Scientist: The binder covers a mostly helical, hydrophobic surface of a bacterial PilZ domain-containing protein, with charged residues along its edges.

The target is: MQEQFFSVTHATPVNVIPMPDDFSLPTLEALEAELPEPFRIASAITSIDLVTSRLIRNQNEPMHDLVEIINQQSRKIDMIMGYVLSVQDRPEHRFQTLRFSAGQLTYLHPRQGHGEPPLLHQIVRLKIFLREEASAIYCYAEVKRLEPGEHGTQVGLDYARIREDDRELLVRASLHVQSKQLKLRAQDRQR

The starting minibinder is: MSDLDDLLSEEIFQRFYDALRRQNRVLRRAAGAERPDELDEEAQEAVLELDDAADAVILRLLQQ

Colleague: Every structure and outcome here is computed, and none is measured. The binder's second and third helices make most of the contacts. Substitutions are always in the binder, and the partners I name belong to the target. Each round is compared with the incumbent, the best design so far.

Scientist: Does Asn24Asp/Leu27Phe favour binding or disfavour it?

Colleague: It is predicted to favour it, and both are kept. Asp24 settles against Ala44, which asparagine only grazes. Phe27 retains leucine's contact with Ile48 and adds Ser47 and Val51, so the ring may cover this patch more fully.

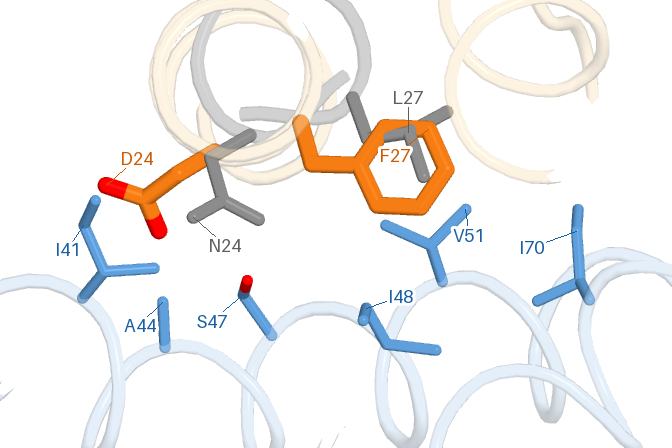
Asn24Asp/Leu27Phe near target Ala44, Ile48 and Val51, with old side chains gray, new ones orange and target residues blue. These views use one predicted model apiece and draw its polar contacts as dashes; the text counts only contacts that most of the models share.

Scientist: Verdict on Arg21Ser/Leu39Glu/Leu50His/Asp51Asn?

Colleague: Highly detrimental in the model, with no reliable pose. In the incumbent, binder Leu39 meets Val51 and Leu55, binder Leu50 meets Gln73, and Asp51 forms a salt bridge with Lys76. Making the leucines polar while removing that charge could cost both packing and attraction.

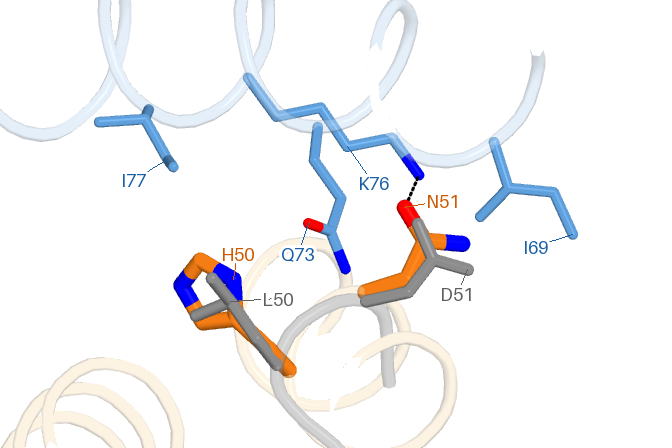
Leu50His and Asp51Asn near target Ile69, Gln73, Lys76 and Ile77.

Scientist: Does Leu20Phe/Asp55Tyr push affinity up or down?

Colleague: Down, by prediction, and the pose is uncertain. Leu20 sits against Ile41 and Ile77, where a ring may fit badly, and tyrosine cannot reproduce Asp55's salt bridge with Lys76.

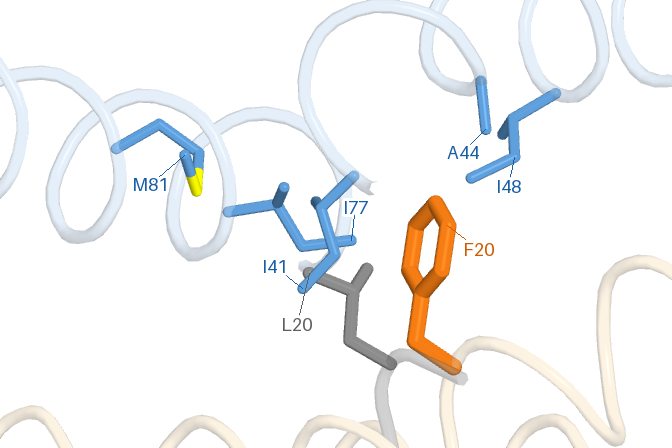
Leu20Phe near target Ile41, Ile48 and Ile77.

Scientist: Is the Arg21Thr/Ala31Val/Asp55Ala version a better binder than the incumbent?

Colleague: No, it is predicted to be poorer, with no dependable placement. The incumbent's Arg21 touches Ile41, and Ala31's backbone hydrogen-bonds to Arg54. Losing Asp55's bridge is again a suspect, though threonine and valine also suit helices poorly.

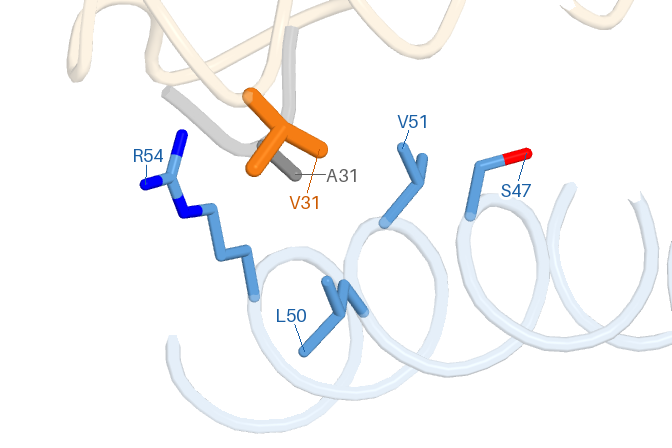
Ala31Val near target Leu50, Val51 and Arg54.

Scientist: Does Tyr17Phe/Leu20Ile help or hinder binding?

Colleague: It helps in the model, and both carry forward. Tyrosine only brushes the target, whereas Phe17 packs against Glu37, Pro38 and Met81. Dropping the hydroxyl may let the ring sit closer. Ile20 keeps Ile41 but loses Ile77.

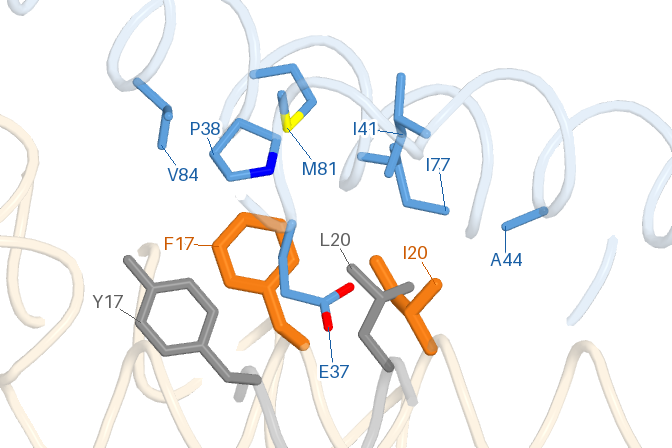
Tyr17Phe/Leu20Ile near target Glu37, Pro38, Ile41 and Met81.

Scientist: Your verdict on Leu4Phe/Leu7Tyr/Asp24Glu/Phe27Tyr?

Colleague: Predicted to be very detrimental, and no clear pose emerges. The incumbent's Leu7 rests on Tyr83 and Val84, Asp24 hydrogen-bonds to Ser43 and Ser47, and Phe27 lies among Ile48, Val51 and Ile70. A longer acid or a buried hydroxyl could disturb that fit.

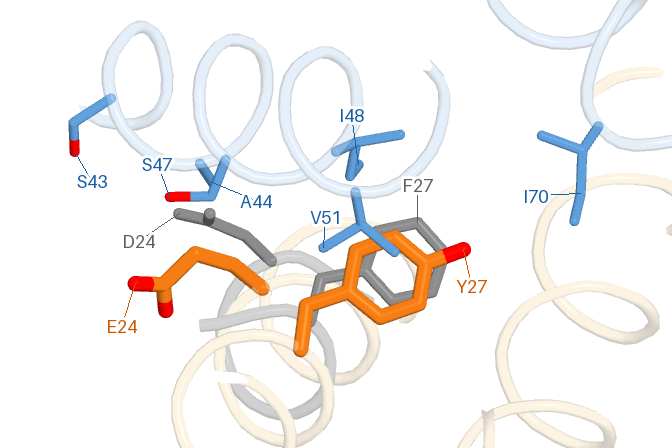
Asp24Glu and Phe27Tyr near target Ser43, Ser47, Ile48 and Val51.

Scientist: Does affinity rise or fall with Ala30Tyr/Gln44Arg/Ile58Leu/Leu61Ile?

Colleague: It is expected to rise, and all four stay. Arg44 keeps glutamine's contact with Leu66 and adds a salt bridge to Asp65. Ile61 adds Ile80 to Tyr83, Leu58 keeps the same partners, and Tyr30 makes little contact. Charge pairing and packing may both contribute.

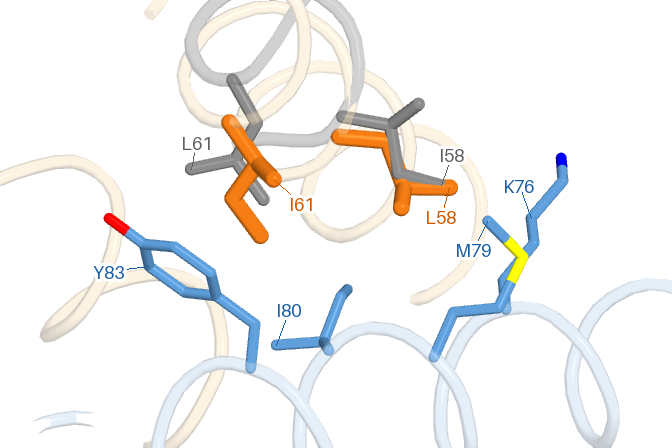
Ile58Leu and Leu61Ile near target Lys76, Met79, Ile80 and Tyr83.

Scientist: Does Leu8Phe/Glu38Ala/Ala54Arg beat the incumbent?

Colleague: No, it is predicted to be far poorer, without a trustworthy pose. In the incumbent, Leu8 touches Pro38, Glu38 touches Pro62, and Ala54 sits against Lys76. Arginine would bring bulk and positive charge beside that lysine, a plausible problem.

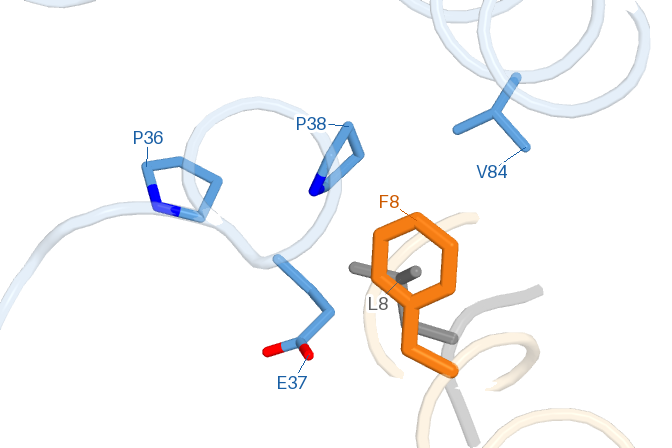
Leu8Phe near target Pro36, Glu37, Pro38 and Val84.

Scientist: Is binding favoured or disfavoured by Met1Asn/Leu8Thr/Arg21Glu?

Colleague: Favoured, the model says, making this the incumbent. The contacts don't explain it: positions 1 and 8 lose their hold on Arg90 and Pro38, while position 21 trades a salt bridge with Glu37 for a like-charge encounter, though it escapes another with Arg40.

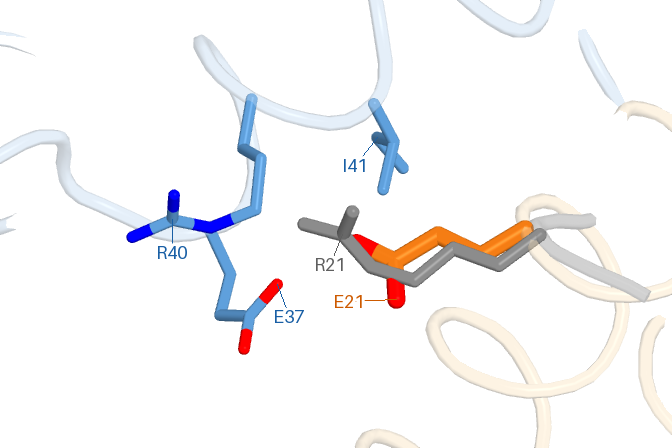
Arg21Glu near target Glu37, Arg40 and Ile41.

Scientist: And the verdict on Ala31Leu/Val57Ala?

Colleague: Beneficial by prediction, and both are retained. Leu31 preserves the backbone hydrogen bond to Arg54 and reaches target Leu50 and Val51, probably extending the hydrophobic contact. Ala57, though smaller than valine, still touches Ile80.

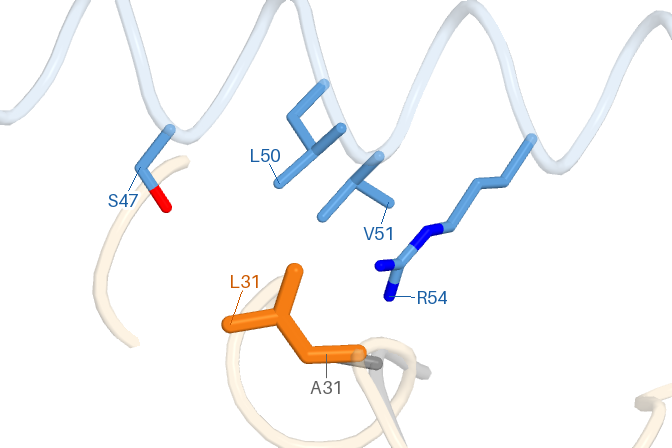
Ala31Leu near target Leu50, Val51 and Arg54.

Scientist: Which way does Phe17Tyr/Leu31Met/Leu58Phe move affinity?

Colleague: Sharply down in the model. Tyr17 loses Val84, Met31 loses target Leu50 and the Arg54 hydrogen bond, and Phe58 loses Lys76. All remain largely hydrophobic, so precise shape seems to matter.

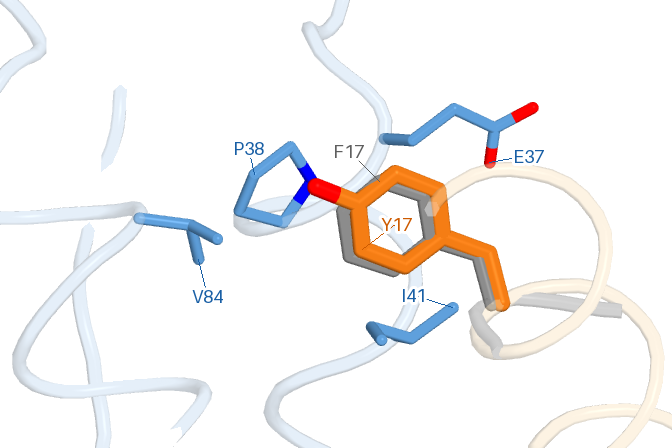
Phe17Tyr near target Glu37, Pro38, Ile41 and Val84.

Scientist: Is Asn1Val/Glu21Arg an improvement on the incumbent?

Colleague: No, their predicted binding is on par, and the incumbent stays. Position 1 has no stable partner either way. Arg21 regains the Glu37 bridge but again approaches Arg40, so the two effects may cancel.

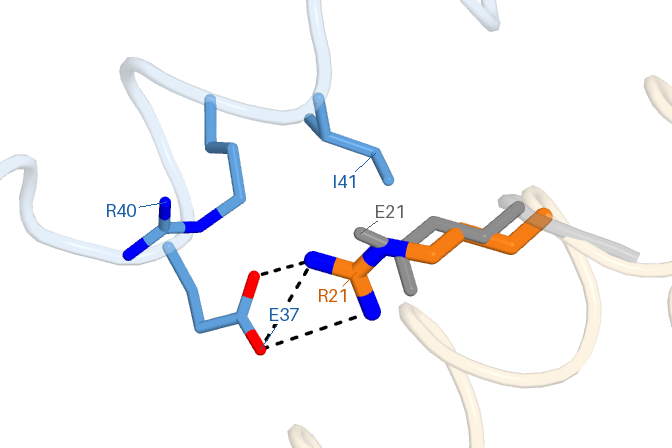
Glu21Arg near target Glu37, Arg40 and Ile41.

Scientist: Does Phe13Trp/Ala54Val/Ile61Trp favour binding?

Colleague: It is predicted to disfavour it. Trp13 keeps phenylalanine's partners, Val54 adds Ile77, and Trp61 exchanges Ile80 for Met79. Binder Phe16 and Phe17 each lose a contact, suggesting that the added bulk unsettles neighbouring packing.

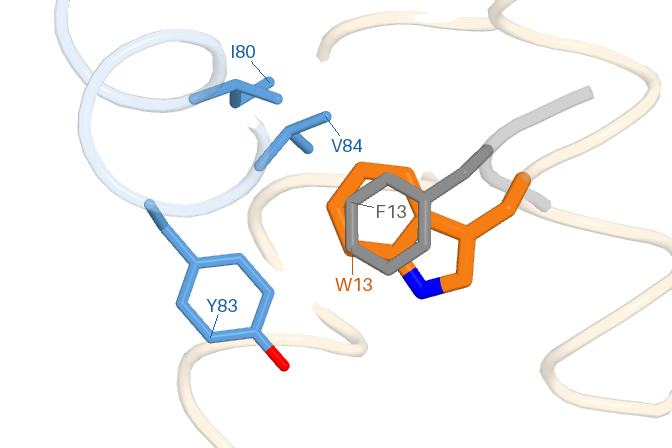
Phe13Trp near target Ile80, Tyr83 and Val84.

Scientist: Verdict on Phe13Val/Glu38Tyr/Leu39Tyr?

Colleague: Strongly detrimental, as modelled. Val13 keeps Val84 but loses Ile80 and Tyr83, probably for lack of reach. The binder's loop also lets go of Leu55 and Met63, with neither tyrosine finding a lasting partner.

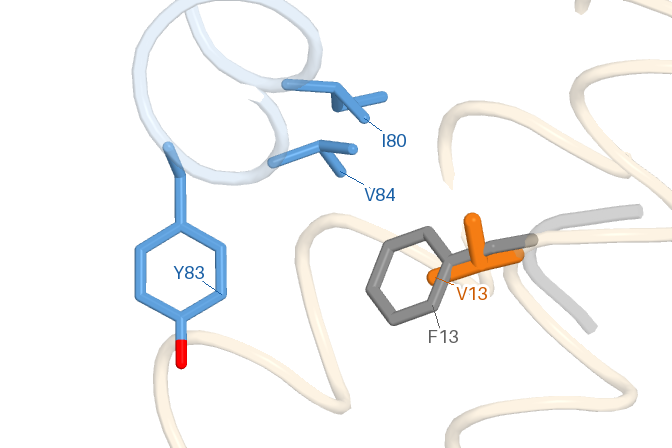
Phe13Val near target Ile80, Tyr83 and Val84.

Scientist: Up or down for affinity with Phe16Ile/Arg35Tyr/Ala57Trp/Leu58Tyr?

Colleague: Far down, by prediction, and the placement is unresolved. The incumbent's Phe16, Ala57 and Leu58 all meet Ile80, while Arg35 has no stable partner. Removing one ring and inserting two may spoil that shared fit.

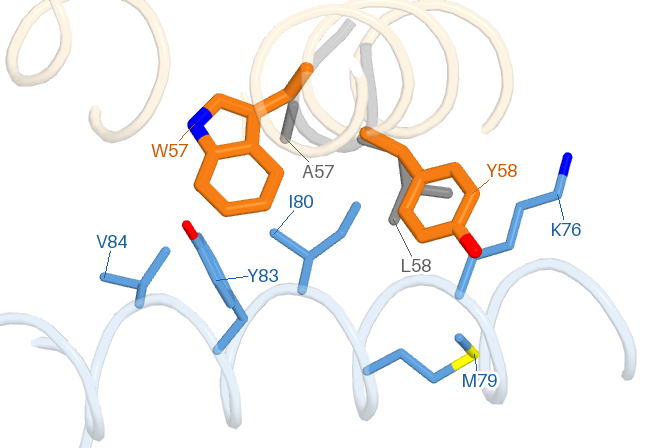
Ala57Trp and Leu58Tyr near target Lys76, Met79, Ile80 and Tyr83.

Scientist: Does Asp37Gly/Glu45Ser make a better binder than the incumbent?

Colleague: No, they are modelled as about equal, so neither substitution is kept. Position 37 goes from skimming Gln59 to skimming Leu55, and position 45 stays free of steady contact. Both appear peripheral.

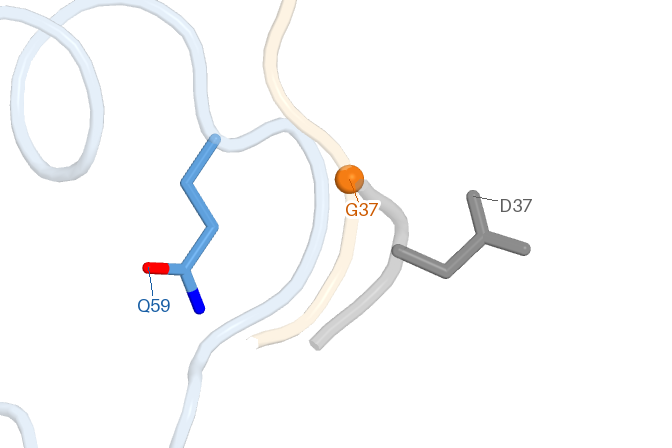
Asp37Gly near target Gln59.

Scientist: Does Phe17Gly/Asp37Gln/Ala54Val work for or against binding?

Colleague: Heavily against, in the prediction. Glycine gives up the ring's packing on Glu37, Pro38, Ile41 and Val84, and may loosen the helix. Gln37 remains marginal. Val54 gains Ile77 and Ile80, but binder Asp51 loses its bridge to Lys76.

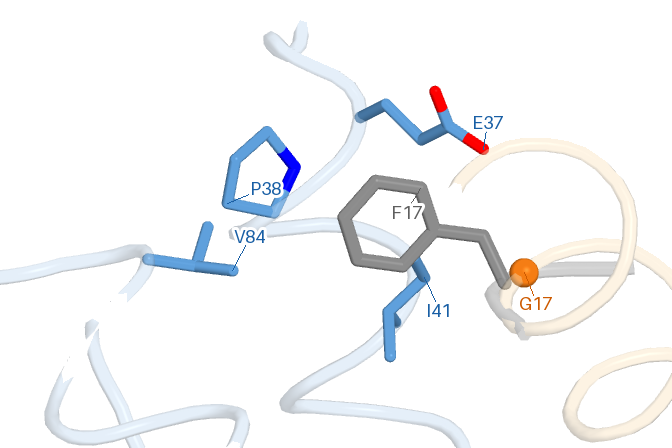
Phe17Gly near target Glu37, Pro38, Ile41 and Val84.

Scientist: Which design is best overall?

Colleague: The one reached with Ala31Leu/Val57Ala, which is predicted to bind far better than the start, with a confidently modelled interface.

Its sequence is: NSDLDDLTSEEIFQRFFDAIERQDRVFRRYLGAERPDELDEEAREAVLELDDAADAALLRILQQ

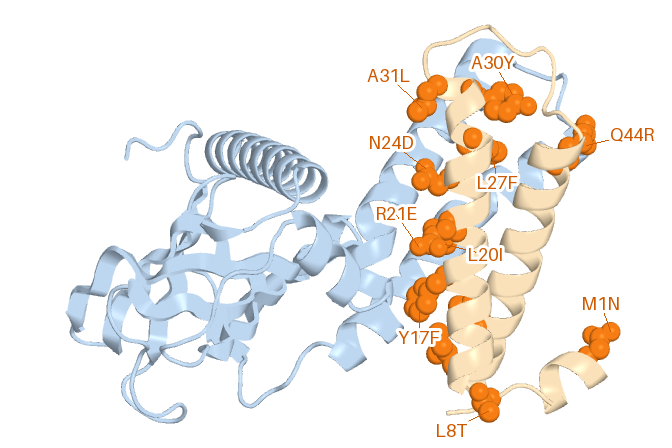
The final complex, with the target pale blue, the binder pale orange and side chains that differ from the start as orange spheres.

Scientist: What does this target want from a binder?

Colleague: Substitutions come in groups, so individual preferences are inferences. On the binder's second helix, the predictions favour phenylalanines at 13, 16 and 17 and isoleucine at 20, covering target Ile41, Ile77, Ile80 and Val84. Phe27 and Leu31 cover Val51, and the loop's Leu39 meets Leu55 and Met63.

On the third helix, they favour Asp51 and Asp55 paired with target Lys76, small residues at 54 and 57, and aliphatic ones at 58 and 61 against Ile80. Position 21 seems to accept either charge.

They argue against removing those aspartates, shrinking the phenylalanines, adding hydroxyls at 17 or 27, and crowding target Lys76 and Ile80 with bulky side chains.